Target: HTH arsR-type domain-containing protein from unclassified Candidatus Saccharibacteria.

Target sequence: MGEIQDIFYSLSDNSRLQIVQLLEQYENISVGELADALSLSSAAISQHMRMLEYAGVVRKERHGQRTCYQLQTQNPFIQDVLAIIHNSQIIYG

Starting antibody Fv, with heavy (H:) and light (L:) chains each numbered sequentially: VH: EVQLQQSGAELVRPGALVKLSCKASGFTIINYTVHWVKQRPEQGLEWIGWILPSTGATIYDPRFRGKASITADTSSNTAYLQLSSLTSEDAAVYYCATVRRYLGGRDDYWGQGTTLTVSA VL: DIQMTQSPSSLFASLGGKVTITCKASQDIYKYLAWFQHKPGKGPRLLIHYTSRLQPGIPSRFSGSGSGRDYSFSISNLEPEDIATYYCLQDSALWTFGGGTKLEIK

Here is the predicted structure of the unmutated complex.
């Protein structure tokens, strides 16, 4: 129960929902590119990524000198959450 | 049927502003990245930038910052490319593309292109 | 920014033959490399993404390979419909096209 609660809590923020959608489209997007794309500071993005990482939504990965984050899509629950996000955008968008 | 329909050819004067459109049918653009690509005669393809309409996020190639503005209207299922302060260097064919990545796959749809001519 | 060097810029080949086109990136692109076909009067057509994954409906005579900075694309059993310009694309969050290869068939 607590693990599921942590996931939902981590996603109860507009910026974090936007980050998750961008991570789905660009597996190797960097913190700097996320900051640019969303017009947020790199510090704000890093804080959001830390919250998503603690909840198990993302994992950190290095691509050379760049730090990137990957969605934990090997977890079927994360896949289900992504599908809910996509369906809500289609219905209400 | 699935398609991207781009607006018709444009003839504009130097210094003017133009807004090109890219309308999707058969799918909704809200969860697709929408890209714009420029092709000048005798030159290859140049990427301008993209928008992800569900988030409003945009990224531009640095060469097009201040020149190009990409927007989307999900209610009309249409994306736009605005080009300002037009010069002869902006005369080209402009393509839009919608891209969605998913596990193990990728959907790409490309428009037919819009020819932009800048008269001296 | 990532630079993509595509070779050759043009090719002449025979029907039924095989051609190979290469792209070299200025840095590791982690297999985020696509190949497009472009014919006059039409939009570009995606053939291959993620180095080697054929799009649905693309014949298996088209192939791609590579890793790191070095990528290649091949067409075997060339047919007249393959006359086109081909582009590689590094397609991370920032896109970079190669210079293109114009294929002519004698």
């Amino acid at each position: 129960m607590g693990e599921i609660q942590d996931i939902f809590y981590s996603l109860s923020d507009n910026s974090r929902l936007q980050i998750v959608q961008l991570l789905e489209q660009y597996e190797n997007i960097s913190v700097g590119e996320l900051a640019d794309a969303l017009s947020l500071s790199s510090a704000a993005i890093s804080q959001h990524m830390r919250m998503l990482e603690y909840a198990g939504v993302v994992r950190k990965e290095r691509h050379g000198q760049r730090t990137c984050y990957q969605l934990q899509t090997q977890n079927p629950f994360i896949q289900d959450v992504l599908a809910i996000i996509h369906n809500s955008q289609i219905i209400y968008g | 049927e699935v398609q991207l329909q781009q607006s018709g050819a444009e003839l504009v004067r130097p210094g003017a502003l133009v807004k090109l459109s890219c309308k999707a049918s058969g799918f909704t653009i809200i969860n697709y990245t929408v890209h714009w690509v420029k092709q000048r005669p005798e030159q290859g393809l140049e990427w301008i930038g993209w928008i992800l309409p569900s988030t409003g996020a945009t990224i531009y190639d640095p060469r097009f910052r201040g020149k190009a503005s990409i927007t989307a209207d999900t209610s009309s299922n249409t994306a736009y490319l605005q080009l300002s302060s037009l010069t002869s260097e902006d005369a080209a064919v402009y393509y839009c593309a919608t891209v969605r990545r998913y596990l193990g796959g990728r959907d790409d749809y490309w428009g037919q292109g819009t020819t932009l001519t800048v008269s001296a | 920014d990532i630079q993509m060097t595509q070779s050759p810029s043009s090719l002449f080949a025979s029907l039924g033959g095989k051609v190979t086109i290469t792209c070299k990136a200025s840095q590791d692109i982690y297999k985020y490399l696509a190949w497009f076909q472009h014919k006059p009067g039409k939009g570009p057509r995606l053939l291959i993404h993620y180095t080697s994954r054929l799009q649905p409906g693309i014949p298996s005579r088209f192939s791609g390979s590579g890793s790191g900075r070095d990528y290649s694309f091949s067409i075997s059993n060339l047919e007249p419909e393959d006359i086109a310009t081909y582009y590689c694309l590094q397609d991370s969050a920032l896109w970079t096209f190669g210079g293109g290869t114009k294929l002519e068939i004698k």

All structures and outcomes here are computational predictions, not measurements.

## Step 1: L:Y30D

For the binder carrying L:Y30D, predicted association with the target is strongly disfavored relative to the starting design, which remains the running best. In CDR-L1, L:Tyr30 rests against target His63 and hydrogen-bonds to the backbone of Gly64. The variant has no reliable docked pose, and aspartate probably lacks the reach and ring surface to do either job.

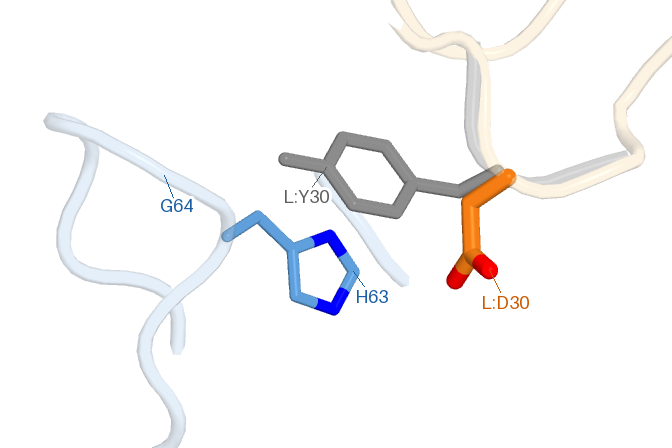
L:Y30D overlaid on the earlier pose, with the old side chain gray, the new one orange, and target His63 and Gly64 blue. In every panel, a dashed line is a polar contact in that particular model; the text follows the consensus of the predictions, so the two can differ.

## Step 2: L:L94N

The predicted outcome of L:L94N is a large loss of binding. L:Leu94 in CDR-L3 only grazes target Glu33, yet with asparagine the complex cannot be placed with confidence. So light a contact does not explain the loss.

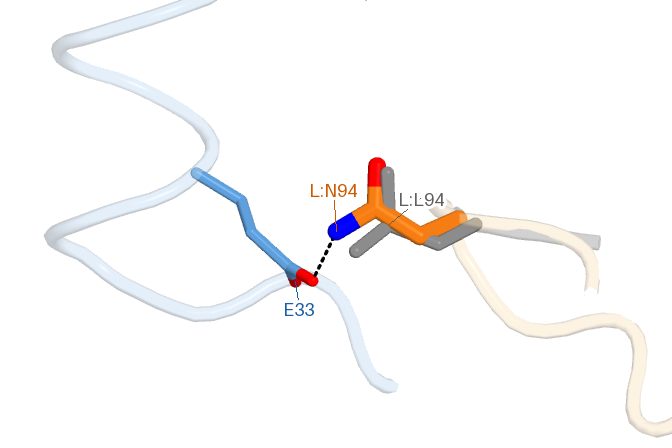
L:L94N near target Glu33.

## Step 3: H:T33M

For H:T33M, the computed call on binding is strongly unfavorable. H:Thr33 in CDR-H1 sits against target Gln25 and Tyr26. Methionine yields no dependable pose, perhaps because a long side chain without a hydroxyl fits poorly where the compact threonine sat.

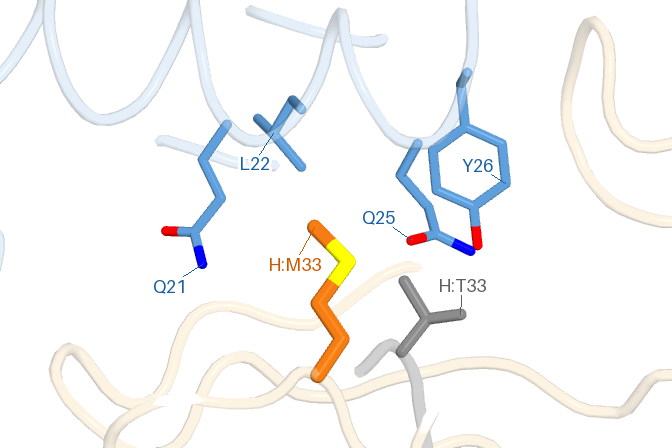
H:T33M with target Gln21, Leu22, Gln25 and Tyr26.

## Step 4: L:Y32F

With L:Y32F, predicted affinity is greatly diminished versus the running best. L:Tyr32 in CDR-L1 hydrogen-bonds to target Glu27 and leans on Asn28. Phenylalanine keeps the ring, but the docking becomes uncertain, which suggests that the hydroxyl matters beside this polar loop.

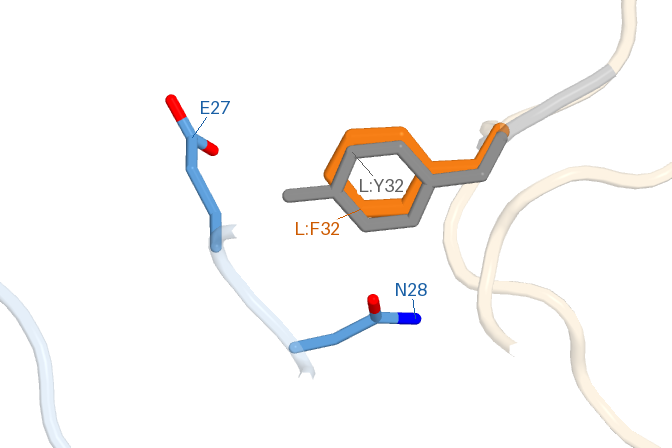
L:Y32F overlaid on the earlier pose, beside target Glu27 and Asn28.

## Step 5: H:S54Y

Against the running best, H:S54Y is predicted to bind much more weakly. H:Ser54 in CDR-H2 hydrogen-bonds to target Gln21 and touches Gln89. No credible pose emerges with tyrosine, whose ring may be too bulky to lie between the two glutamines.

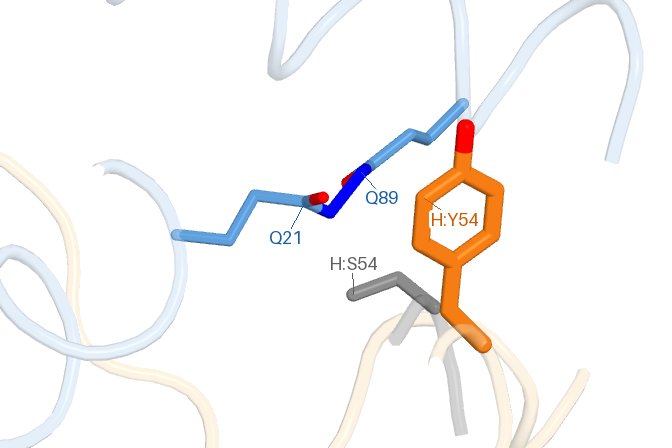
H:S54Y with target Gln21 and Gln89.

## Step 6: H:S54D + L:S92Q

For the binder carrying H:S54D + L:S92Q, modelled association is heavily disfavored relative to the running best. Aspartate puts a charge where H:Ser54 bonded to target Gln21, while glutamine enlarges L:Ser92, a CDR-L3 residue that only brushes target Tyr26 and Asn28. The variant does not dock convincingly, and either replacement could be responsible.

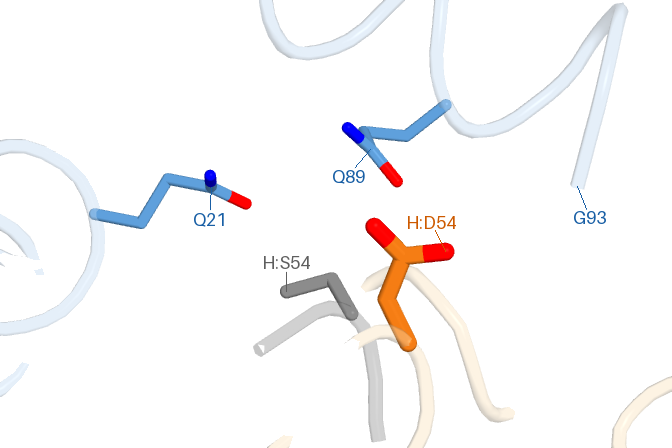
H:S54D overlaid on the earlier pose, with target Gln21, Gln89 and Gly93.

## Step 7: H:T55I

The predicted outcome of H:T55I is a gain in binding, and this design becomes the running best. H:Thr55 in CDR-H2 lay against target Gln18 and Gln21, with a backbone hydrogen bond to Gln18. Isoleucine instead contacts Gln18 and Leu22. That hydrogen bond goes, as does a backbone bond between H:Thr58 and target Ala37. Covering the helix's nonpolar Leu22 with a similarly branched but more hydrophobic side chain appears to outweigh both losses.

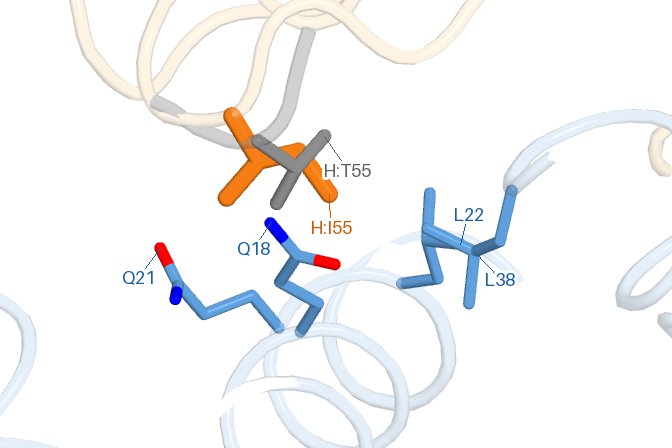
H:T55I with target Gln18, Gln21, Leu22 and Leu38.

## Step 8: H:L52I + H:V99L

The computed call for H:L52I + H:V99L is strongly unfavorable to binding. H:Leu52 in CDR-H2 touches target Gln21, and H:Val99 in CDR-H3 just reaches Gln25. Both replacements preserve hydrophobicity, yet no trustworthy pose remains. Altered branching may disturb the fit, but the two effects cannot be separated.

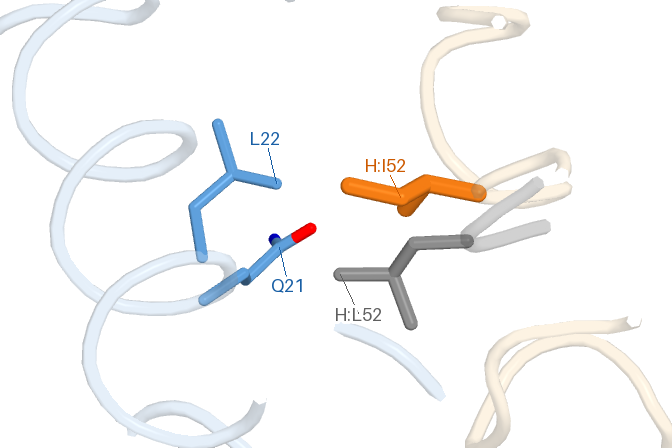
H:L52I beside target Gln21 and Leu22.

## Step 9: H:V99R

With H:V99R, predicted affinity improves over the running best, and the replacement is carried forward. Where valine hardly met target Gln25, arginine hydrogen-bonds to its backbone and lies against Tyr26. A long side chain with a donor at its tip seems well suited to the end of this helix, where backbone carbonyls are typically available.

Nearby, H:Arg101 gains a hydrogen bond to the backbone of target Glu24 and a salt bridge with Glu27. In exchange, H:Trp50 loses its hydrogen bond to target Tyr26, and H:Leu52 and H:Ala57 draw away from Gln21 and Leu22, respectively.

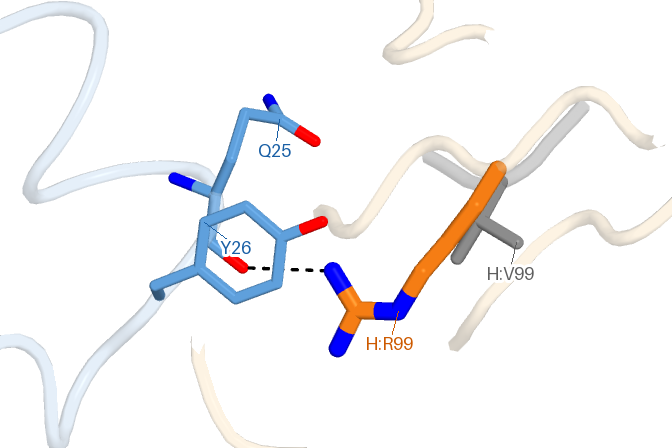
H:V99R with target Gln25 and Tyr26.

## Step 10: H:L52Y + H:T58I

H:L52Y + H:T58I is predicted to bind more strongly than the running best and takes its place. H:Leu52 now meets only target Leu22, whereas tyrosine spreads across Gln21, Leu22 and Gln25. CDR-H2 position 58 skims target Asp36 and Ala37 both before and after, and H:Ser54 loses its hydrogen bond to Gln21. The ring's broader coverage of the helix is a plausible explanation, although neither replacement is tested alone.

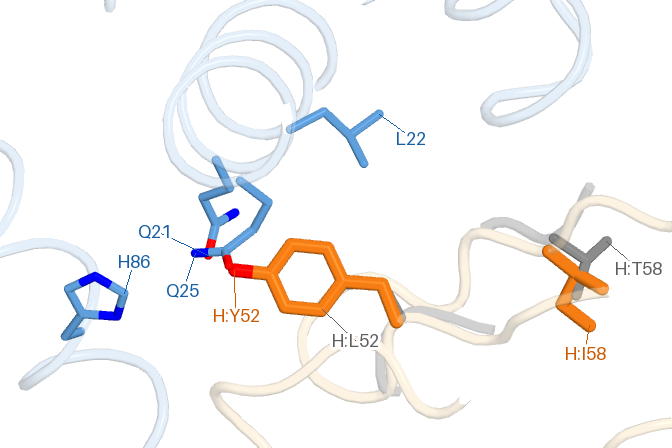
H:L52Y + H:T58I with target Gln21, Leu22, Gln25 and His86.

## Step 11: H:T33A

For the binder carrying H:T33A, predicted association is far less favored than for the running best. H:Thr33 here both touches and hydrogen-bonds to target Tyr26, which alanine can scarcely reach. H:Arg99 also loses its hold on target Gln25 and Tyr26, and H:Leu103 parts from Gln79. Since methionine fared badly too, the position seems to need threonine's particular size and hydroxyl.

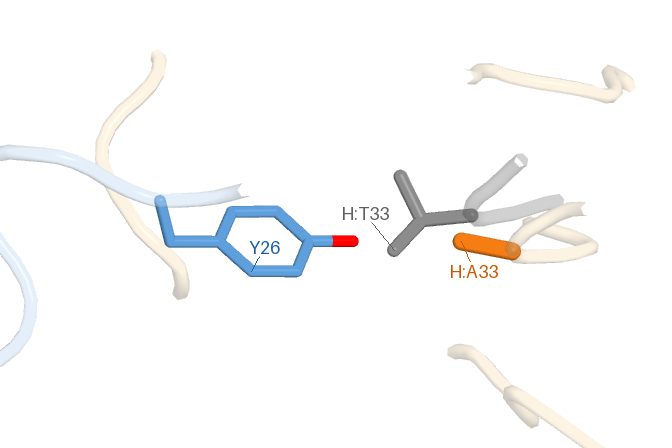
H:T33A beside target Tyr26.

## Step 12: H:I29D + H:I30T + H:R100Q + H:R101N

The modelled outcome of H:I29D + H:I30T + H:R100Q + H:R101N is a gain in binding, and all four enter the running best. In CDR-H1, H:Ile30 only grazed target Gly93. Threonine there forms several hydrogen bonds with the backbone and side chain of Gln89 and nestles against Ile91. H:Asp29 comes lightly against target residues 89 to 91, where isoleucine had no steady contact, and H:Asn31 gains contact with His86.

In CDR-H3, position 100 stays marginal to target Gln25. H:Asn101 keeps the arginine's hydrogen bonds to Glu24 and Gln25 but gives up the Glu27 salt bridge. The new bonding along the target's C-terminal tail may drive the gain, but no single replacement can be credited.

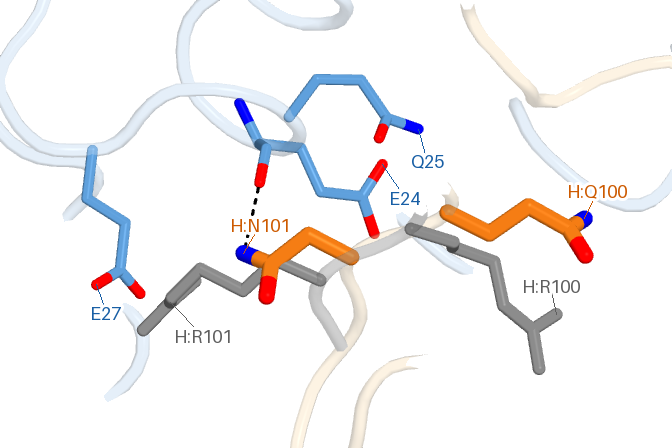
H:R101N + H:R100Q with target Glu24, Gln25 and Glu27.

## Step 13: H:I55Q

For H:I55Q, the computed call on binding is strongly unfavorable. H:Ile55 covers target Gln18 and Leu22, and with glutamine the binder finds no well-defined placement. A longer, flexible, polar side chain is probably a poor substitute for a compact one against Leu22.

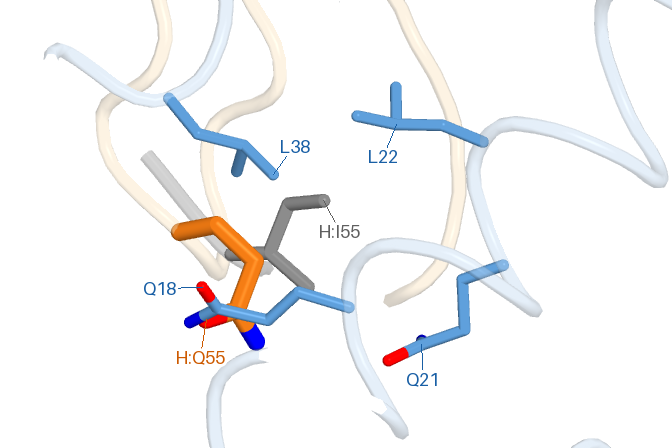
H:I55Q overlaid on the earlier pose, with target Gln18, Gln21, Leu22 and Leu38.

## Step 14: L:L94T

With L:L94T, predicted affinity is about level with the running best, which keeps its leucine. L:Leu94 by now rests against target Glu33, and threonine makes only a glancing contact, so that packing appears to contribute little. The contacts do not show why threonine is tolerated here when asparagine in the starting design is not.

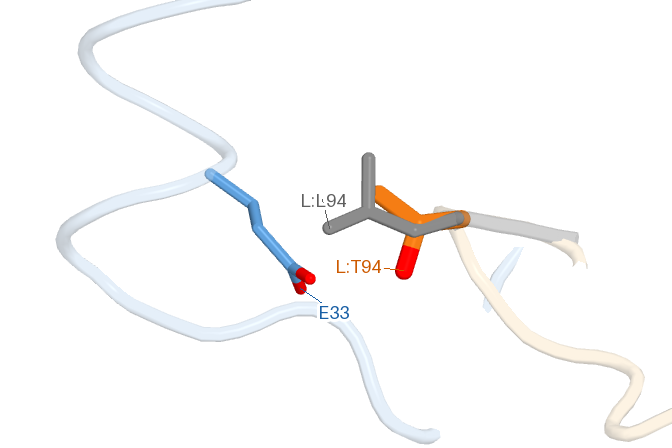
L:L94T near target Glu33.

## Step 15: H:Y52N + H:I58L

Compared with the running best, H:Y52N + H:I58L is predicted to be a much weaker binder. The H:Tyr52 ring spans target Gln21, Leu22 and Gln25, while asparagine retains just a faint touch on Leu22. Position 58 has a backbone hydrogen bond to target Ala37 with either side chain. Elsewhere, H:Asp29 displaces H:Asn31 as the residue lying against target His86 and bonds to it, and H:Trp50 reaches Ala37. Uncovering the helix is the likelier cause of the loss, though the pair leaves this unproven.

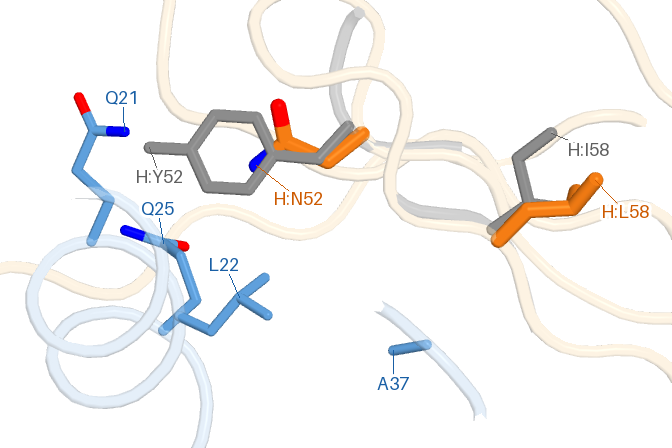
H:Y52N + H:I58L with target Gln21, Leu22, Gln25 and Ala37.

## Step 16: H:I55N + L:A93W

For the binder carrying H:I55N + L:A93W, computed association is strongly disfavored relative to the running best. H:Asn55 hydrogen-bonds to target Gln18 and Gln21 but abandons Leu22. In CDR-L3, L:Trp93 keeps alanine's contacts with target Tyr26 and Ile29 and adds Glu33 and Ala37. Among other shifts, H:Ile59 moves from target Glu33 to Asp36, and H:Arg99 loses its bond to the Gln25 backbone while H:Asn101 gains one. The added contacts bring no net benefit, and either the lost Leu22 packing or crowding by tryptophan could be why.

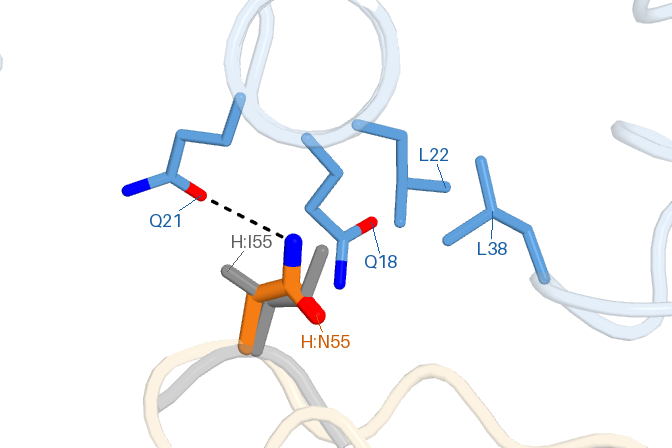
H:I55N with target Gln18, Gln21, Leu22 and Leu38.

## Step 17: H:I55L

The predicted outcome of H:I55L is a large loss of binding. Leucine still meets target Leu22 but trades Gln18 for Gln21. Further away, H:Thr33 and H:His35 both lose their hydrogen bonds to target Tyr26. New links from H:Arg106 to target Glu27, L:Asp91 to Asn28 and H:Asn101 to Gln25 do not compensate. Hydrophobicity alone is evidently not enough at position 55, and isoleucine's branching close to the backbone may help keep the binder seated around Tyr26.

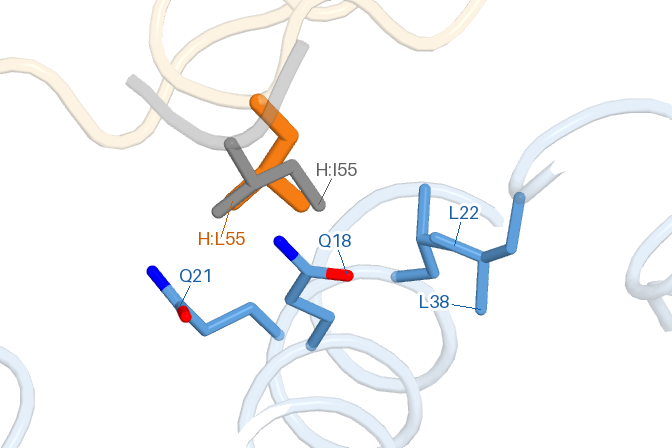
H:I55L with target Gln18, Gln21, Leu22 and Leu38.

## Final design

The best design overall is the one from step 12, which has a confidently modelled interface and is predicted to bind far better than the start. It carries H:I29D + H:I30T + H:L52Y + H:T55I + H:T58I + H:V99R + H:R100Q + H:R101N, with the light chain unchanged.

Final sequence: VH: EVQLQQSGAELVRPGALVKLSCKASGFTDTNYTVHWVKQRPEQGLEWIGWIYPSIGAIIYDPRFRGKASITADTSSNTAYLQLSSLTSEDAAVYYCATRQNYLGGRDDYWGQGTTLTVSA VL: DIQMTQSPSSLFASLGGKVTITCKASQDIYKYLAWFQHKPGKGPRLLIHYTSRLQPGIPSRFSGSGSGRDYSFSISNLEPEDIATYYCLQDSALWTFGGGTKLEIK

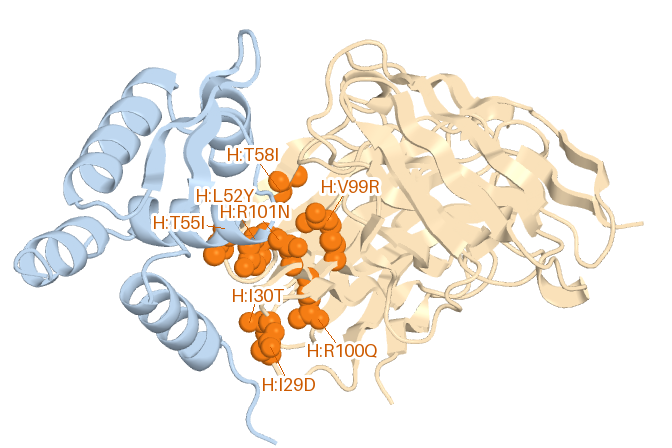
The final complex, with the target pale blue, the binder pale orange and the side chains that differ from the start as orange spheres.

## What this target wants

The predictions favor a binder centered on target Tyr26 and the helix leading into it. H:Thr33 and H:His35 hydrogen-bond to Tyr26, while H:Trp50, H:Arg99 and L:Ala93 surround it. Along the helix, they favor β-branched, nonpolar H:Ile55 over Gln18 and Leu22 and, on evidence from paired replacements, a broad ring at H:Tyr52. At the helix's end, they favor hydrogen bonds to the Glu24 and Gln25 backbone, supplied by H:Asn101 and the long H:Arg99.

At the edges, the favored design uses small polar H:Thr30 and H:Ser54 against target Gln89, a backbone bond from H:Ile58 to Ala37, and a salt bridge from H:Arg65 to Asp36. L:Tyr30 covers target His63 and Gly64. L:Tyr32 lies against Glu27 and Asn28, and its hydroxyl is worth keeping even though the final model lacks the original Glu27 bond.

The predictions argue against methionine or alanine at H:33, a bulky ring at H:54, glutamine or leucine at H:55, aspartate at L:30 and asparagine at L:94, where threonine is tolerated. Above all, they disfavor replacements that loosen the hold on target Leu22 or Tyr26, even when new contacts form elsewhere.